Antibody recognition of a bacterial methyltransferase DNA-binding domain

A surface that mixes charged and nonpolar side chains poses a double problem: a binder must cover the nonpolar groups while finding partners for the charges it takes out of water. The target here, a bacterial protein containing a methylated-DNA-[protein]-cysteine S-methyltransferase DNA-binding domain, presents such a surface across its helices and loops. All structures and binding outcomes described here are computed, and none is measured.

The target sequence is: MELTVEKKLKIDEIVVSIKWGEITQFGDIAEMVWGKRYCGSVVGKYLFSQRGREDYPWWRVVNRDNHPVASIEALSRLENEGHKMRNGRIVKEK

The starting antibody Fv is: VH: EVQLQESGPSLVKPSQTLSLTCSVTGDSVNFLYRSWIRKFPGNKLEYMGYIFFKGRTDYHPSLKSRISITRDTSKNQYYLQLNSVTTEDTATYYCARGNLDYWGQGTSVTVSS VL: DIVLTQSPATLSVTPGDSVSLSCRASQSVRKVLHWYQQKSHESPRLLIKYASTLVSGIPSRFSGSGSGTDFTLSINSVETEDFGMYFCQQDYGRPDTFGGGTKLEIK

Folding the sequences together gives this model.
């Protein structure tokens, strides 16, 4: 499934809205954008490419196992936002 | 074009439940965070809470015992219920979405005997 | 609750003046602070997000700065359309809170 400019803009609108200290799943973003969860990997690949983008919280998006985009920076940013990290993923709190 | 519009009573009696509706056009009520904010006399703003994708909610701690935010996707609307109101709940109520970049026009609610 | 204190409460200026509005937080909010404008009988309008990022469509005469506890909204050469209330807001800590506002009015 190809990522159009229109779909990128929708992903961007969702991602920039994720509140500090909160997370959203790739599959939930995919469901909001395409109506179906199975495009979550498309979202993940796009967000990986956006890692250098300022004021764009790409690190706040995780898979269903609470693994963010594969990046040491994501782990650091999530810890700074109050999440506990173990084995590359957020440990569930509350 | 995204638009949000609040509707509901302008006058509510103490101890009653305040019920407000936010009608959404131009996007889906399931898209982004859907928030309620109120502005008290004297220009004090209070973030009341939100509903998010799949029904996740978060509420201001001082309101948690008496607030409910819900939605109806078939009508593309979301709702505020505030139980047991007092005169201190008199305010202009706004619905907003996302990073609070789109707001409704606001609806004035007076709580009075 | 993180308290945001805005100063001054009222700022009277002539169009063309440049102004700065202050917002101070009771504890660090890092850069998670946003600025809104609200004119009479209108809804708030987001101007600046994350202390310094100008929202698309907002005139470039608006700018923001600061981090931690001390934040400034600057308006370079105030225009007549800029008069109204200005609020800061943080969503770093729970609950989200707003400042008490600064009224920008014509001298």
């Amino acid at each position: 499934m190809e990522l159009t400019v229109e779909k990128k803009l929708k992903i961007d609108e969702i991602v920039v809205s994720i509140k500090w200290g909160e997370i959203t799943q790739f599959g939930d973003i995919a469901e909001m954008v395409w109506g179906k969860r199975y495009c979550g990997s498309v979202v993940g690949k796009y967000l990986f490419s956006q890692r250098g983008r300022e004021d764009y919280p790409w690190w706040r998006v995780v898979n269903r196992d609470n693994h963010p985009v594969a990046s040491i920076e994501a782990l650091s940013r999530l810890e700074n936002e109050g999440h506990k990290m173990r084995n590359g993923r957020i440990v569930k709190e509350k | 074009e995204v638009q949000l519009q609040e509707s509901g009573p302008s006058l509510v009696k103490p101890s009653q439940t305040l019920s407000l509706t936010c009608s959404v056009t131009g996007d889906s009520v399931n898209f982004l965070y859907r928030s309620w904010i109120r502005k008290f006399p004297g220009n004090k703003l209070e973030y009341m809470g939100y509903i998010f994708f799949k029904g996740r909610t978060d509420y201001h701690p001082s309101l948690k015992s008496r607030i409910s935010i819900t939605r109806d996707t078939s009508k593309n609307q979301y709702y505020l219920q505030l139980n047991s109101v007092t005169t201190e709940d008199t305010a202009t109520y706004y619905c907003a979405r996302g990073n609070l970049d789109y707001w409704g026009q606001g609806t004035s609610v007076t709580v009075s005997s | 609750d993180i308290v945001l204190t805005q100063s001054p409460a009222t700022l009277s200026v002539t169009p063309g003046d440049s102004v700065s509005l202050s917002c101070r937080a009771s504890q660090s909010v890092r850069k998670v602070l946003h600025w809104y404008q609200q004119k009479s009988h209108e809804s708030p309008r987001l101007l600046i997000k994350y202390a310094s990022t100008l929202v698309s469509g907002i005139p470039s005469r608006f700018s923001g700065s600061g981090s931690g506890t001390d934040f400034t909204l600057s308006i370079n050469s105030v225009e007549t359309e800029d008069f109204g209330m200005y609020f800061c807001q943080q969503d770093y800590g729970r609950p989200d809170t707003f400042g008490g506002g600064t009224k920008l009015e014509i001298k």

The prefixes H: and L: mark the antibody's heavy and light chains, and unprefixed residues belong to the target. Numbering runs sequentially along each chain. Each round modifies the best design so far and is compared with it.

Round 1 makes the replacement H:K54P in CDR-H2. The lysine forms salt bridges with D28 and E31 but also lies near the positive R37. The result is a predicted gain, and the proline is kept. It rests against D28, while L:R30 gains a hydrogen bond to N80. Relief of repulsion, or a stiffer loop, may outweigh the lost salt bridges.

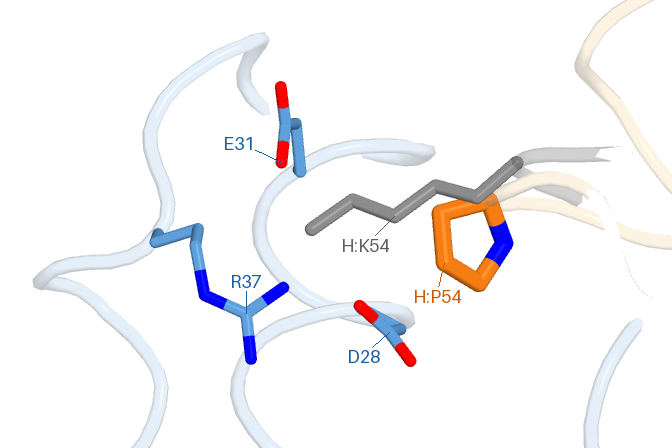
H:K54P is shown with the old side chain in gray, the new one in orange, and target residues D28, E31 and R37 in blue. Only one of the repeated predictions is pictured each time, with dashes for its possible hydrogen bonds; the text follows the consensus of the predictions, so the two can differ.

Round 2 combines H:F52Q, L:T53Q and L:Y92S. The phenylalanine lies against T24 and M32, the threonine has no steady partner, and the tyrosine contacts W20. The set is predicted to strengthen binding and is carried forward. H:Q52 hydrogen-bonds to the I23 backbone and L:Q53 to D55, while L:S92 only grazes W20. H:L32 also gains contact with I18 and T24. The new bonds and packing plausibly repay the loss of two rings, though no single replacement can be credited.

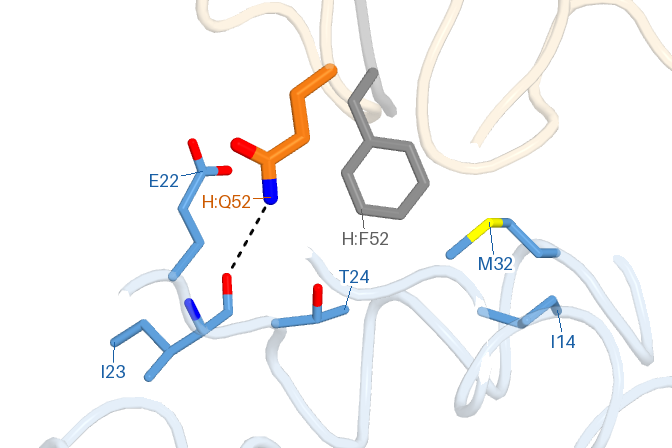
H:F52Q is shown with I14, E22, I23, T24 and M32.

Round 3 tries H:L32I, H:P54F and L:D96E. The CDR-H1 leucine nestles among I14, S17, I18, T24 and M32, the proline meets D28, and the aspartate scarcely reaches K19. A large predicted loss follows. The variant cannot be placed reliably on the target, so contacts offer no explanation.

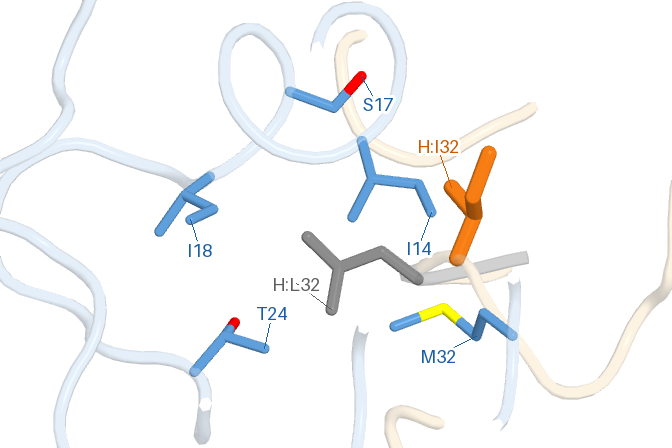
H:L32I is laid onto the earlier design's pose beside I14, S17, I18, T24 and M32.

Round 4 introduces H:N30L, H:P54L and L:S92I. The asparagine brushes M32, the proline rests on D28, and the serine grazes W20. These changes are predicted to weaken binding greatly. Again no dependable pose emerges, leaving the cause unresolved.

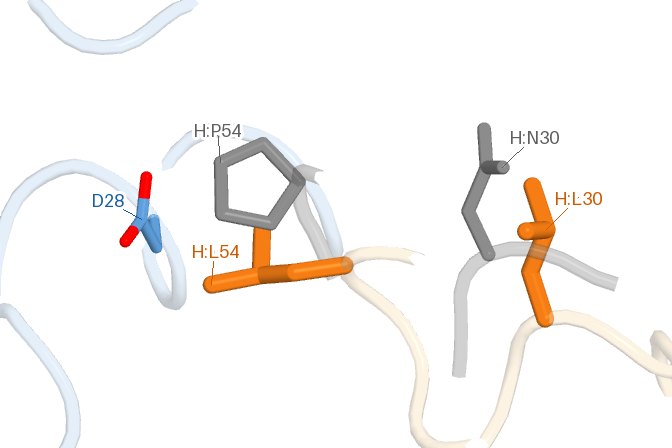
H:P54L and H:N30L are shown with D28.

Round 5 makes H:F31M, H:F53Y and L:Y50S. H:F31 covers E13, I14 and S17, H:F53 covers D28, E31 and M32, and L:Y50 hydrogen-bonds to R60. The predicted loss is large. H:Y53 keeps its packing and adds a bond to E31, but the methionine retains only I14 and the serine loses R60. H:L32 also leaves I18, T24 and M32. The added bond probably cannot offset so much lost contact.

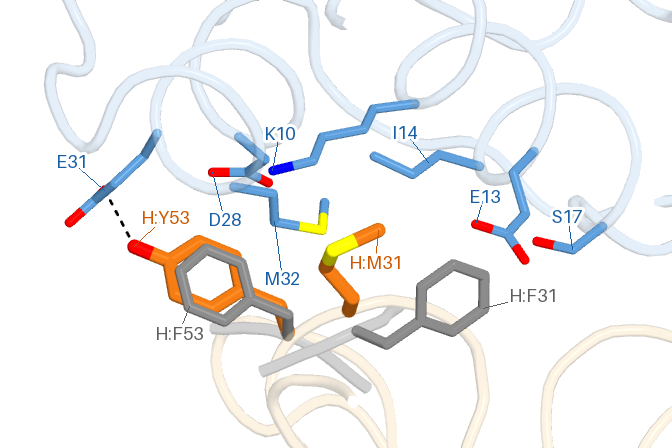
H:F31M and H:F53Y are shown with E13, I14, S17, D28, E31 and M32.

Round 6 tests H:L32M alone, replacing the leucine seated among I14, S17, I18, T24 and M32. Binding is predicted to weaken sharply. Methionine keeps only S17, and the bonds from H:Q52 to I23 and from L:Y50 to R60 disappear. Both side chains are nonpolar and similar in size, which suggests that leucine's particular branched shape matters.

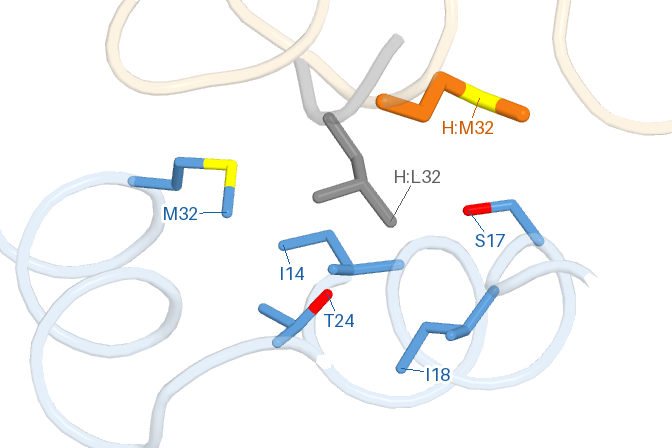
H:L32M is shown among I14, S17, I18, T24 and M32.

Round 7 joins H:L32R and H:Y33L with the framework replacement L:K49N. Next to the leucine's cluster, H:Y33 lies along I18, K19 and E22, hydrogen-bonding to E22 and the K19 backbone. L:K49 just reaches V16. The outcome is a large predicted loss. The antibody shifts, with H:R32 against E13 and V16, H:L33 meeting S17 and K19, and L:N49 lacking a partner. Disturbing two neighboring anchors is the likely cause.

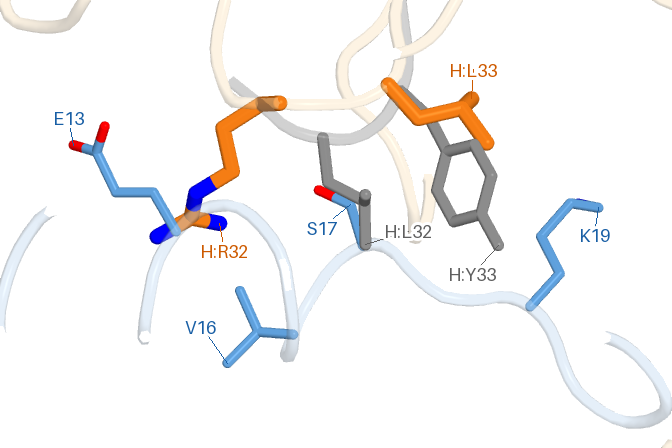
H:L32R and H:Y33L are shown with E13, V16, S17 and K19, with the old binder laid onto the new pose.

Round 8 brings H:D58S, L:V55L and L:D96E. H:D58 sits near the similarly negative E22, L:V55 has no steady contact, and L:D96 scarcely reaches K19. Together they give a predicted gain and become part of the best design so far. L:E96 forms a salt bridge with K19, and framework H:Y47 gains a hydrogen bond to it, although the positive L:R94 is now close to that lysine too. Neither H:S58 nor L:L55 engages the target steadily. Glutamate's longer reach and reduced repulsion at E22 may both help. Evidently L:D96E, also present in round 3, is tolerated in this company.

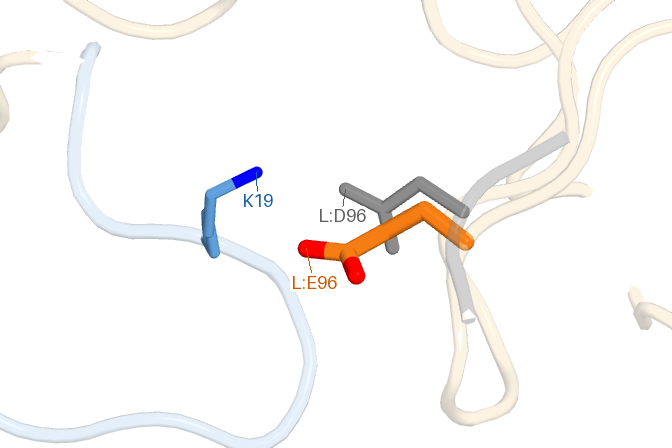
L:D96E is shown with K19.

Round 9 tries H:F31Y, H:Y33P and L:Q53T. The phenylalanine covers E13, I14 and S17, the tyrosine bonds to K19 and E22, and the glutamine bonds to D55. The combination is predicted to weaken binding substantially. H:Y31 adds hydrogen bonds to E13 and the K10 backbone, and L:T53 still bonds to D55. However, proline merely brushes S17, and H:L32 loses I18, T24 and M32. Those losses probably dominate.

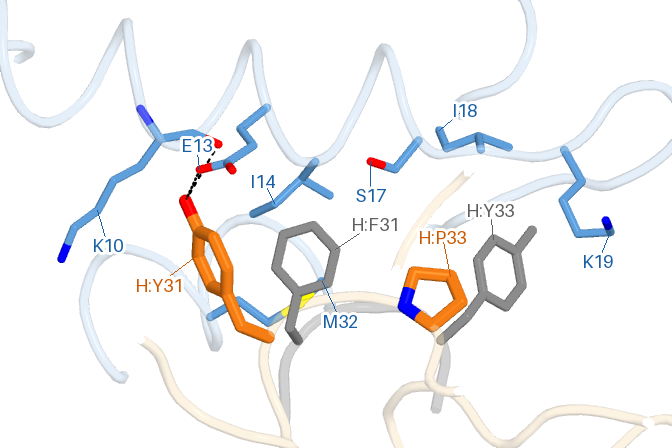
H:F31Y and H:Y33P are shown with K10, E13, I14, S17, I18, K19 and M32.

Round 10 combines H:F53Q, L:R30V and L:Y50K. H:F53 spans D28, E31 and M32, both light-chain residues contact W20, and L:Y50 also bonds to R60. A large predicted loss results. Glutamine bonds to E31 and touches M32, but neither new light-chain residue holds the target. Reduced packing around both D28 and W20 may be responsible.

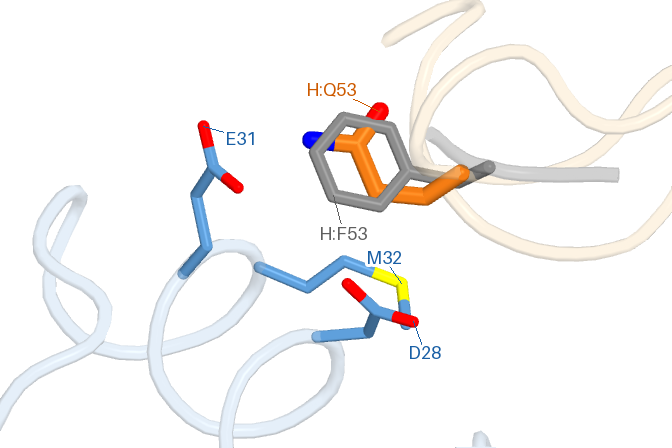
H:F53Q is shown with D28, E31 and M32.

Round 11 makes the single replacement H:F53W, enlarging the ring that lies on D28, E31 and M32. This is predicted to weaken binding. Tryptophan touches the same residues, so the contacts do not explain the difference.

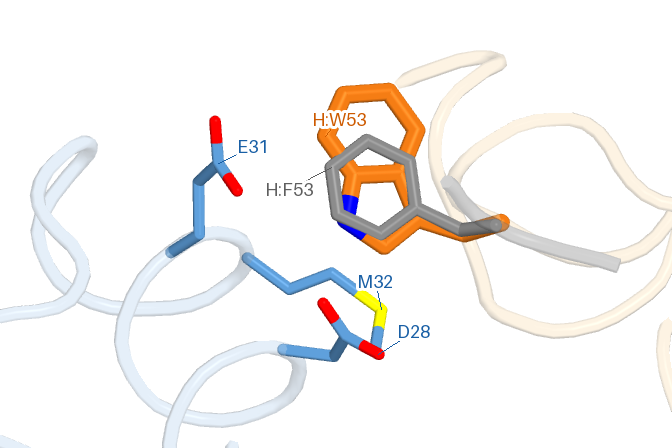
H:F53W is shown with D28, E31 and M32.

Round 12 tests H:Y33R, exchanging the tyrosine that lies along I18, K19 and E22. The predicted loss is large. Arginine bonds to the S17 backbone but gives up the tyrosine's hydrogen bonds and places a positive charge beside K19. H:L32 also loses I18 and T24. The tyrosine seems to help seat its neighbor, and repulsion probably adds to the cost of removing it.

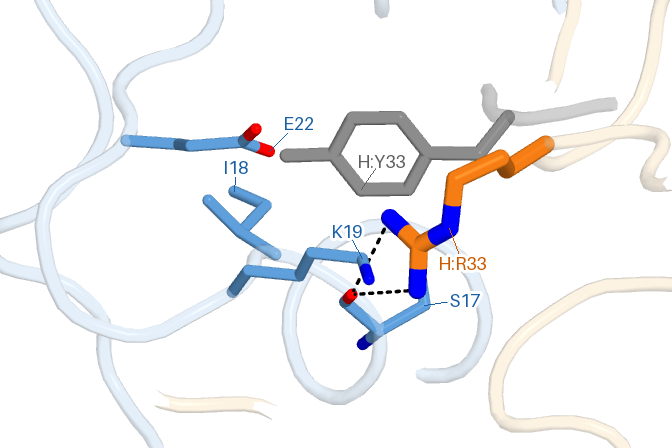
H:Y33R is shown with S17, I18, K19 and E22.

Round 13 introduces H:Y33I, L:V32Y and L:Y50I. H:Y33 bonds to K19 and E22, while L:V32 and L:Y50 lie against W20, the latter also bonding to R60. Binding is predicted to weaken greatly. L:Y32 contacts W20 and takes over the R60 bond, but L:I50 disengages and H:I33 hardly meets K19. H:L32 again leaves I18 and T24, suggesting that this slippage needs no positive charge at heavy-chain position 33.

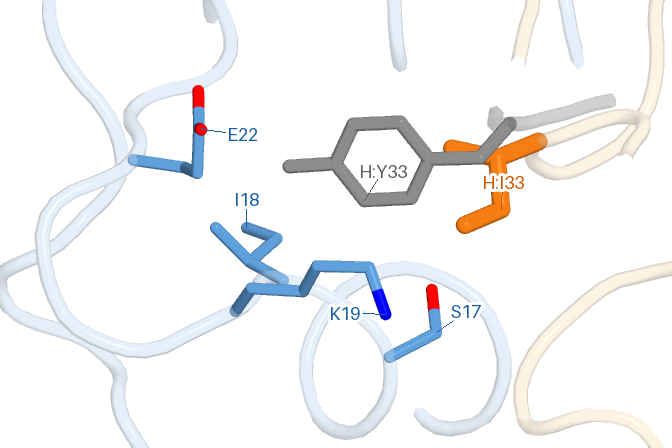
H:Y33I is shown with S17, I18, K19 and E22.

Round 14 makes H:Y33L, H:F53G and L:S92Q. The tyrosine lies along I18, K19 and E22, the phenylalanine spans D28, E31 and M32, and the serine grazes W20. The result is a large predicted loss. Glutamine settles against W20, but leucine and glycine make only glancing contacts. One improved contact apparently cannot replace both aromatic rings.

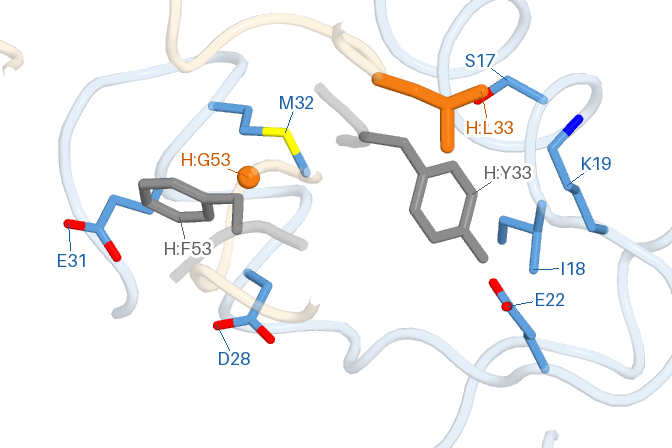
H:Y33L and H:F53G are shown with S17, I18, K19, E22, D28, E31 and M32.

Round 15 tries H:L32F, H:Y33F and L:S92P, altering the leucine that reaches from I14 to M32, the tyrosine bonded to K19 and E22, and the serine near W20. The set is predicted to weaken binding sharply. H:F33 preserves the tyrosine's packing without its hydrogen bonds, H:F32 contacts only E13 and S17, and proline meets W20. H:F31 also trades its usual partners for M32. The missing hydroxyl and its bulkier neighbor could each contribute.

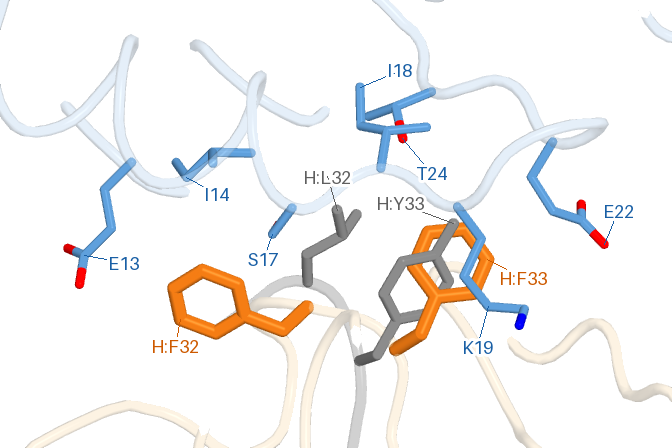
H:Y33F and H:L32F are shown with E13, I14, S17, I18, K19, E22 and T24.

Round 16 combines H:P54V, L:V32E and L:Q53S, at residues that touch D28, W20 and D55, respectively. A large predicted loss follows. Each new residue keeps that partner, and L:E32 adds a salt bridge to R60. Yet H:F31 loses S17, and H:L32 loses I18 and T24. Poorer seating of CDR-H1 may outweigh the new charge pair.

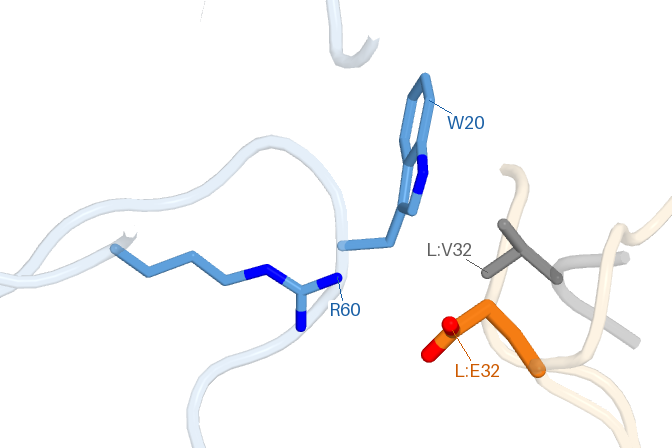
L:V32E is shown with W20 and R60.

The best design overall is the one from round 8, carrying H:F52Q, H:K54P, H:D58S, L:T53Q, L:V55L, L:Y92S and L:D96E. It shows a large predicted gain over the start, and its interface is modelled with confidence.

Its sequence is: VH: EVQLQESGPSLVKPSQTLSLTCSVTGDSVNFLYRSWIRKFPGNKLEYMGYIQFPGRTSYHPSLKSRISITRDTSKNQYYLQLNSVTTEDTATYYCARGNLDYWGQGTSVTVSS VL: DIVLTQSPATLSVTPGDSVSLSCRASQSVRKVLHWYQQKSHESPRLLIKYASQLLSGIPSRFSGSGSGTDFTLSINSVETEDFGMYFCQQDSGRPETFGGGTKLEIK

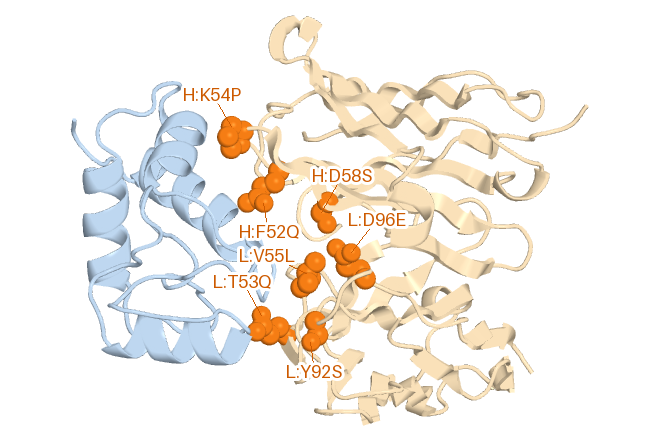
The final complex is shown with the target in pale blue, the binder in pale orange, and side chains that differ from the start as orange spheres.

The predictions favor a closely fitted heavy-chain core. Leucine suits H:32, among I14, S17, I18, T24 and M32. Tyrosine suits H:33, where it combines packing with hydrogen bonds to K19 and E22. Phenylalanine is preferred to tryptophan at H:53, over D28, E31 and M32, and proline to lysine at H:54. Each of these preferences has support from a single replacement.

Around this core the evidence comes from combined replacements and is less specific. The predictions favor phenylalanine at H:31 against E13 and I14, glutamines at H:52 and L:53 for the I23 backbone and D55, and tyrosine at L:50 for W20 and R60. They also favor an acid at L:96 long enough to reach K19, and a neutral residue at H:58. They argue against reshaping H:L32, removing the ring of H:Y33, or accepting an extra hydrogen bond or salt bridge at the expense of CDR-H1 packing.